A helical minibinder against a 4Fe-4S binding protein

The binder covers a patch of helices and loops on a 4Fe-4S binding protein from Actinomycetota, where nonpolar side chains lie among polar and charged ones.

Target sequence: MSKDYAFSHDPKRCIKCYTCEIACKQWRGIDPGAFKLRRVYEVTTGSFPQVTRTFHSIACMHCPDAPCIPACSPGAISKNPADGIVRVDASKCNGCRECLEACPFSVPAFDSDGIMHLCDLCADRLAYGKQPICVEACPTHALRWRLSEKGCG

Starting binder, 64 residues: QYSDELIELHMMFSYNAYRVLDGNDEYAFHRFIEIAKKLFDYLPSYNKYIIPRIYNYVVKKFRQ

The predicted pose of the binder on its target:
């Protein structure tokens, strides 16, 4: 049975505090700014004056059939079958951004050199038996994660 | 399960942190420090070190 991790986010519980975004940057040593692996975004629905605003937190979902992989012609993106984590080999990335177009969640992030990065599920924390830093940081438990025993496949 | 007061302090802490990180806002930085002091009084039972880690990150980035 292959491992298959899943993030979930409940917008009804989210208080727009951005703690998950900040925690991710702190843990990964990412400077403030537009480059981020986890982002909070707003969705507005309805028509004025009957509008509803919800907030969502998203990062790489480590999809079972990750469309970013076949989109990456230099072969920089792979999914390790042992842990289910989609990873980027920065030395192979040519910065073409095709993975961003292919991702239904638009989570591929490009650093100042144009190299693509993805959330790695905080693999270093998982090795210590801890949960991803973004999940641990969420004060209302709107952001959760789970290792799926059923897998994707 | 956190009290409503602790959740509100956390929200205010993180909002001001975000304002500092986004725009290096000096007013938000002073608010952030004030709120952090109050939040630290609640933290013996808070999940590990998240708040201190964010605190140190914001302080480091503001002074840079």
């Amino acid at each position: 049975m292959s491992k298959d991790y899943a993030f979930s986010h409940d917008p009804k519980r989210c208080i727009k505090c951005y703690t998950c975004e900040i925690a991710c940057k702190q843990w990964r040593g990412i400077d403030p700014g537009a480059f981020k692996l986890r982002r909070v975004y707003e969705v507005t629905t309805g028509s004025f004056p009957q509008v509803t605003r919800t907030f969502h937190s998203i990062a790489c979902m480590h999809c079972p059939d990750a469309p970013c992989i076949p989109a990456c012609s230099p072969g920089a993106i792979s999914k390790n079958p042992a842990d289910g984590i989609v990873r980027v080999d920065a030395s192979k990335c040519n910065g073409c951004r095709e993975c961003l177009e292919a991702c239904p969640f638009s989570v591929p992030a490009f650093d100042s050199d144009g190299i693509m990065h993805l959330c790695d599920l905080c693999a270093d924390r998982l090795a210590y038996g801890k949960q991803p830093i973004c999940v641990e940081a969420c004060p209302t438990h709107a952001l959760r994660w789970r290792l799926s025993e059923k897998g994707c496949g | 399960q956190y009290s409503d007061e602790l959740i509100e302090l956390h929200m205010m802490f993180s909002y001001n942190a975000y304002r500092v990180l986004d725009g290096n806002d000096e007013y938000a930085f002073h608010r952030f420090i004030e709120i952090a002091k109050k939040l630290f009084d609640y933290l013996p039972s808070y999940n590990k070190y998240i708040i201190p880690r964010i605190y140190n990150y914001v302080v480091k980035k503001f002074r840079q």

All structures and binding outcomes here are predictions from modelled interfaces, not measurements. Each design mutates the working design, the best binder so far.

The first design changes Y to L at position 15 and A to E at position 17, helix 1 residues that graze target C17 and I22, respectively. The modelled interaction gets much weaker, with no reliable placement. Glutamate may fit poorly beside the nonpolar isoleucine.

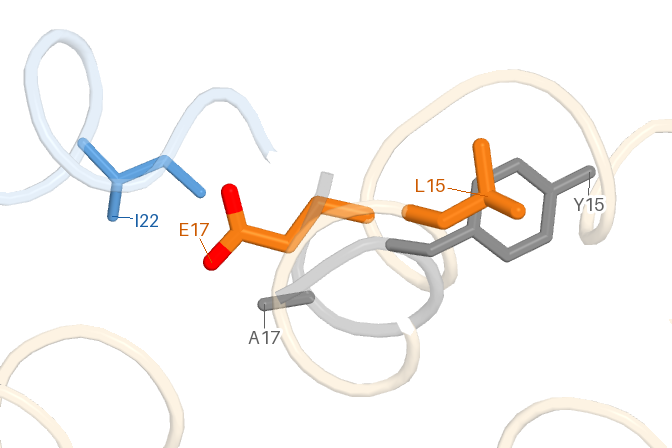
Y to L at 15 and A to E at 17, overlaid on the earlier pose near target I22 (old side chains gray, new orange, target blue). Dashes in these pictures mark polar contacts in a single prediction; the text counts only contacts that most of the models share.

Next come Y to W at position 18, which lies against target Y18, and Y to Q at position 57 in helix 3, which contacts target I22, K25 and Q26 and hydrogen-bonds to the I30 backbone. The modelled interface deteriorates sharply. Placement becomes uncertain, plausibly because a well-connected ring at 57 is lost.

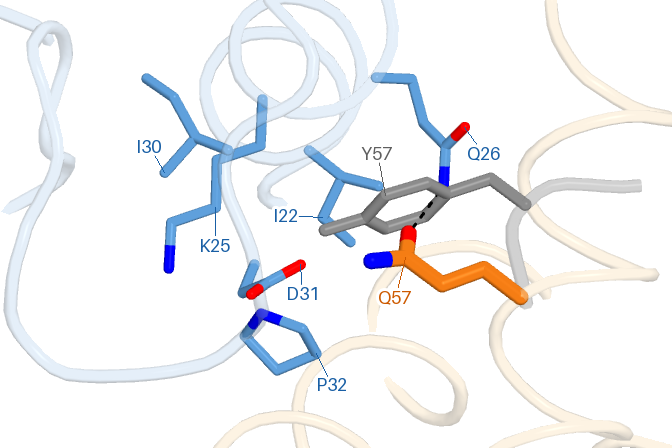
Y to Q at 57, with target I22, K25, Q26 and I30.

Y to F at position 18, against target Y18, accompanies K to P at position 61, which salt-bridges to target D31 and touches P32. The pair is predicted to be very harmful, leaving no dependable pose. Proline removes the charge and may distort helix 3.

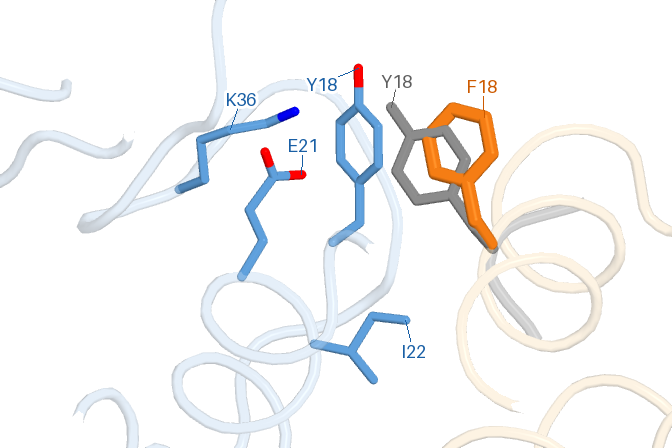
Y to F at 18, overlaid on the earlier pose near target Y18, E21, I22 and K36.

In helix 3, N to T at position 47, which brushes target E136, joins K to R at position 61, beside target D31 and P32. The modelled interaction gets weaker. Arginine keeps the lysine's contacts and threonine makes no lasting ones, so the cause is unclear.

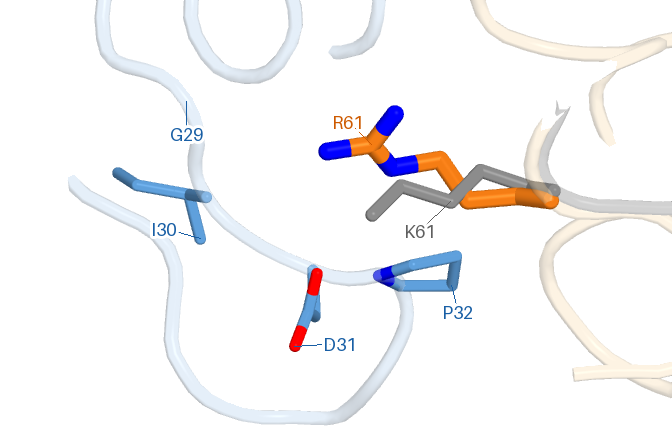
K to R at 61, with target D31 and P32.

In helix 1, I to L at position 7 and M to H at position 11 replace residues resting on target P139 and I15, respectively. The modelled interface improves, and this becomes the working design. Leucine also reaches target T140, while histidine contacts target I15 and C17 and hydrogen-bonds to the I15 backbone. Either may help by covering these loops more fully.

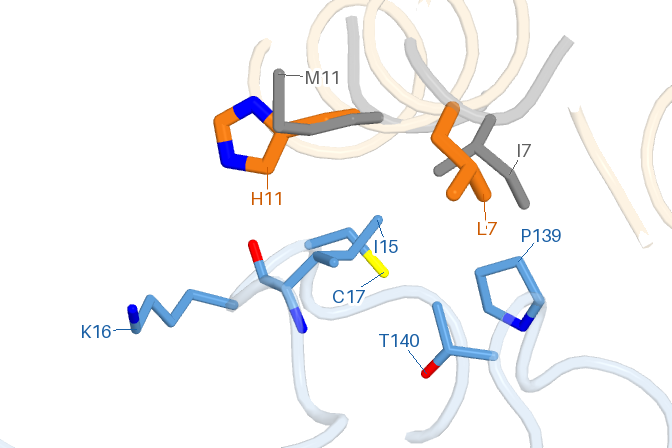
I to L at 7 and M to H at 11, with target I15, C17, P139 and T140.

The next design has A to Q at position 17, near target I22, and Y to F at position 18, against target Y18. The modelled interaction weakens greatly, and no clear arrangement emerges. Crowding at 17 is one possible cause.

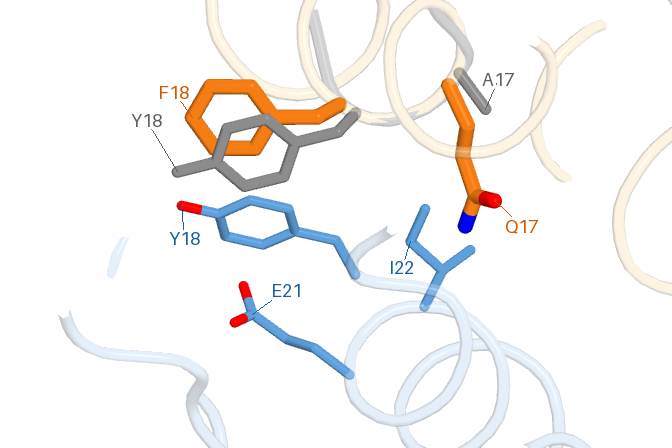
A to Q at 17 and Y to F at 18, overlaid on the earlier pose near target Y18, E21 and I22.

A to K at position 17, near target I22, is paired with R to Q at position 53 in helix 3, which lies along target Q26 and W27 and hydrogen-bonds to Q26. The modelled interface deteriorates severely, and its geometry is unresolved. Lysine may be too bulky, or glutamine too short.

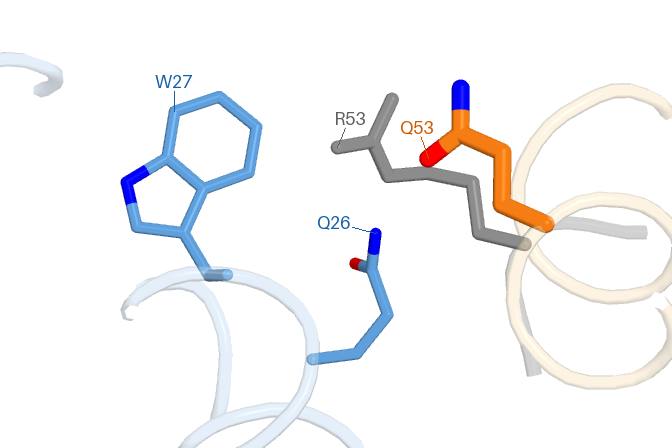
R to Q at 53, overlaid on the earlier pose near target Q26 and W27.

Another design combines L to M at position 7, on target P139 and T140, with K to L at position 61, the partner of target D31. This is predicted to be very harmful. No trustworthy pose results, perhaps because leucine cannot form the salt bridge.

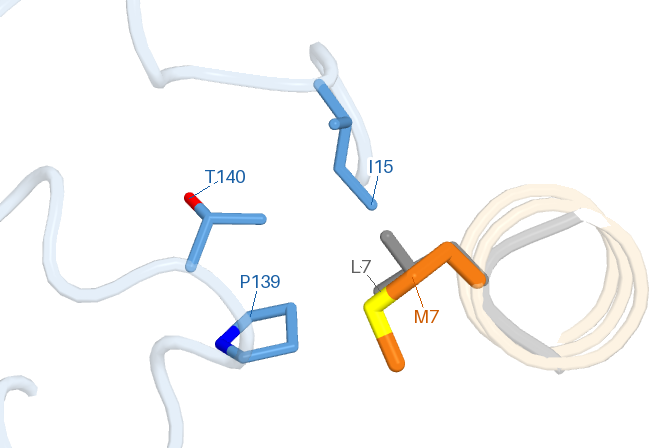
L to M at 7, with target I15, P139 and T140.

S to N at position 14, a helix 1 residue hydrogen-bonded to target C17 and T19, comes with Y to E at position 18, against target Y18. The modelled interaction gets far weaker, with placement in doubt. Asparagine may overfill the serine's site, and target E21 may repel glutamate.

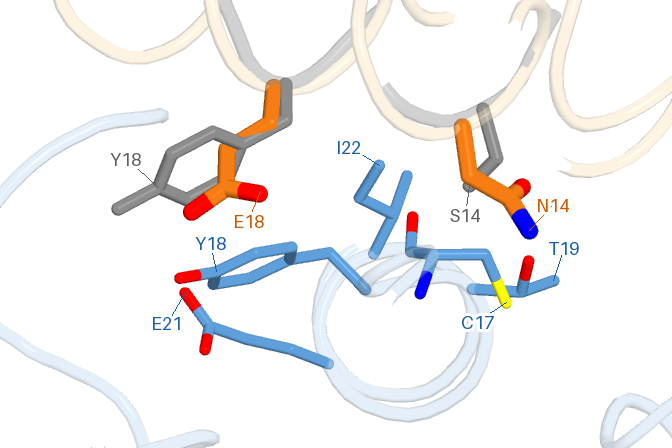
S to N at 14 and Y to E at 18, overlaid on the earlier pose near target C17, Y18, T19 and E21.

Y to Q at position 15, which skims target K16 and C17, accompanies L to A at position 21, where helix 1 meets target I22 and P32. The modelled interface deteriorates markedly. Glutamine hydrogen-bonds to the target K16 backbone and binder Y18 reaches target I22, but alanine retains only target P32. The lost leucine packing may outweigh these gains.

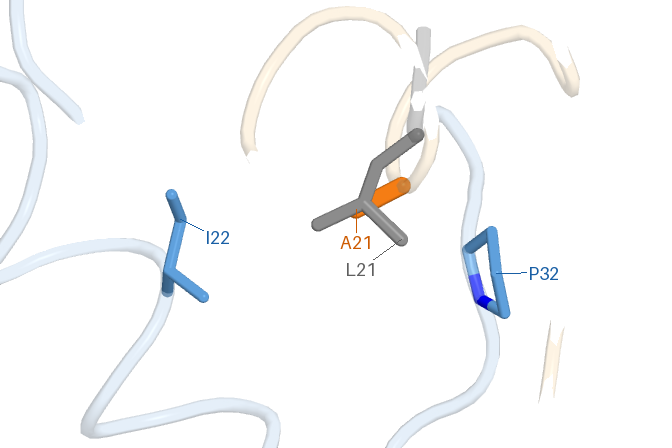
L to A at 21, with target I22 and P32.

Next are L to Q at position 7, on target P139 and T140, and R to F at position 53, along target Q26 and W27. Together they are predicted to be highly harmful, and the binder cannot be reliably placed. Glutamine may suit the proline surface poorly, and phenylalanine cannot supply arginine's hydrogen bond.

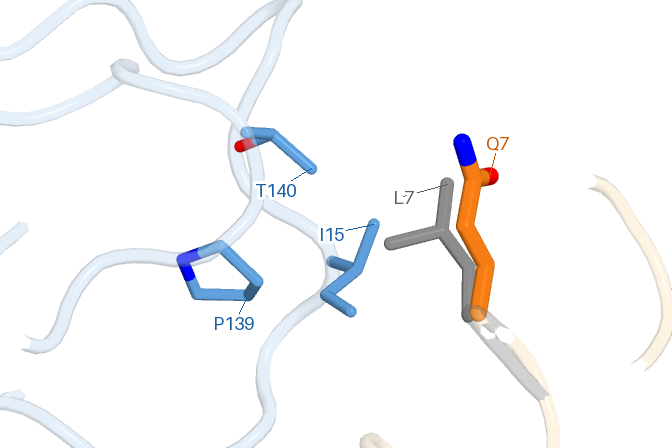
L to Q at 7, overlaid on the earlier pose near target I15, P139 and T140.

Y to V at position 2, a loop residue on target P139, joins Y to S at position 18, against target Y18. The modelled interaction is about unchanged, and the working design stays. Valine loses contact and binder H10 leaves target C17, but serine still touches target Y18. New backbone hydrogen bonds, from binder Y15 and L21 to target C17 and G33, may offset the losses and the approach of binder D22 to like-charged target E21.

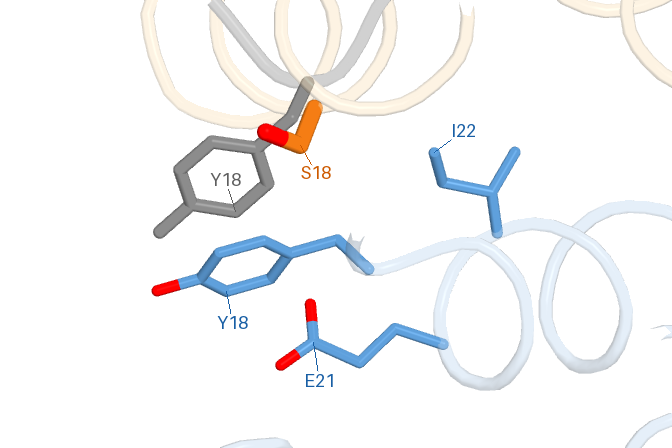
Y to S at 18, with target Y18, E21 and I22.

Y to K at position 18, against target Y18, is combined with P to I at position 52, a helix 3 residue without stable target contact. The modelled interaction gets stronger, and both mutations are carried forward. Lysine still touches target Y18 and salt-bridges to E21, despite nearby target K36. Binder H10 gains packing against target T19, while binder H11 loses its backbone hydrogen bond. The salt bridge may explain the gain, though isoleucine, still off the interface, could steady the helix.

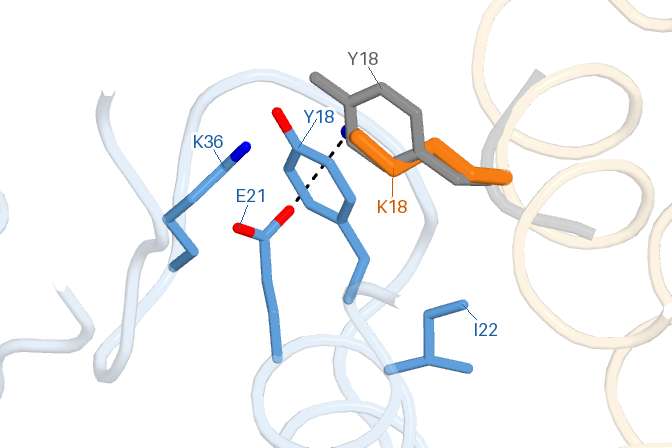
Y to K at 18, with target Y18, E21, I22 and K36.

Y to K at position 42 in helix 2 and N to Q at position 47 alter residues without persistent target contacts. The pair is predicted to be harmless but is not kept. Glutamine hydrogen-bonds to the target E136 backbone, perhaps balancing lost packing at target T140, T19 and K25.

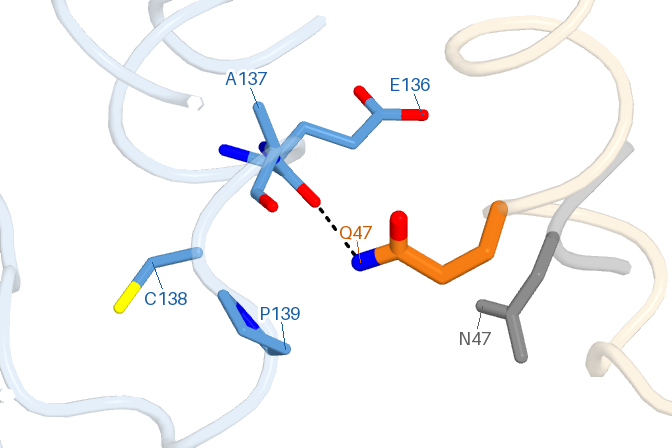
N to Q at 47, with target E136, A137, C138 and P139.

K to M at position 18, the partner of target E21, comes with Y to N at position 57, which spans target I22, K25, Q26 and I30. The modelled interface deteriorates greatly, leaving no credible pose. Losing the salt bridge, the ring or both is the likely cause.

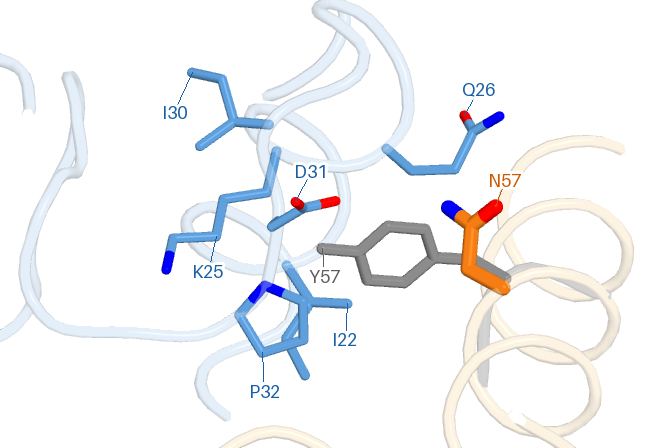
Y to N at 57, overlaid on the earlier pose near target I22, K25, Q26 and I30.

L to I at position 7, on target P139 and T140, accompanies I to L at position 54 in helix 3, on target I22. The modelled interaction holds roughly level, and neither is adopted. Both keep their contacts, and leucine adds target A23. Binder H11 regains its hydrogen bond and S14 packs against target T19, but binder Y49 loses its bond to target R125, suggesting an even trade.

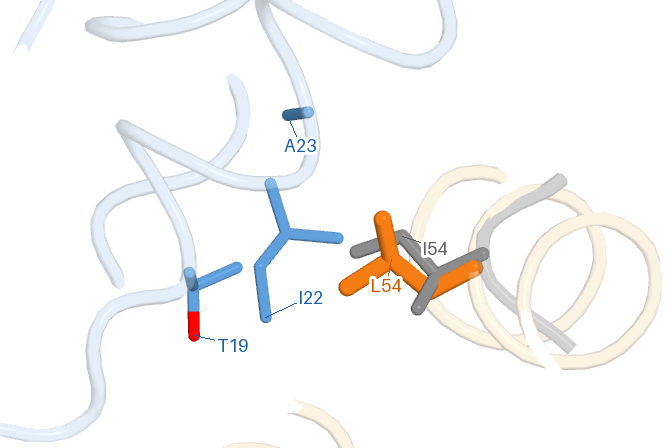
I to L at 54, with target T19, I22 and A23.

The best design carries I to L at position 7, M to H at position 11, Y to K at position 18 and P to I at position 52. It is confidently placed, and its modelled interaction is far stronger than the starting binder's.

Final sequence: QYSDELLELHHMFSYNAKRVLDGNDEYAFHRFIEIAKKLFDYLPSYNKYIIIRIYNYVVKKFRQ

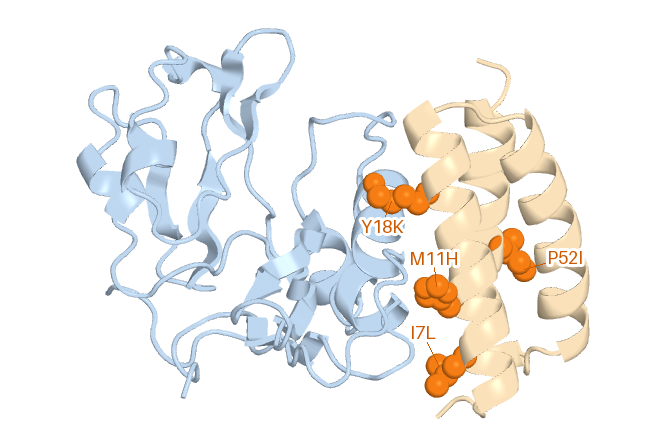
The final complex, with the target pale blue, the binder pale orange and mutated side chains as orange spheres.

The predictions favor an interface carried by helices 1 and 3, although paired mutations leave individual credit uncertain. On helix 1, they favor leucine or isoleucine at 7 against target P139, histidines at 10 and 11 and a small serine at 14 along target I15 to T19, lysine at 18 opposite target E21, and leucine at 21 on target I22 and P32. A ring at 18 appears dispensable. On helix 3, they favor aliphatic residues at 50 and 54 against target I133 and I22, arginine at 53 along target Q26 and W27, tyrosine at 57 reaching the target I30 backbone, and lysine at 61 beside target D31. They argue against enlarging positions 14 or 17, shrinking 21 or 57, placing an acid at 18, or removing the positive side chains at 53 and 61.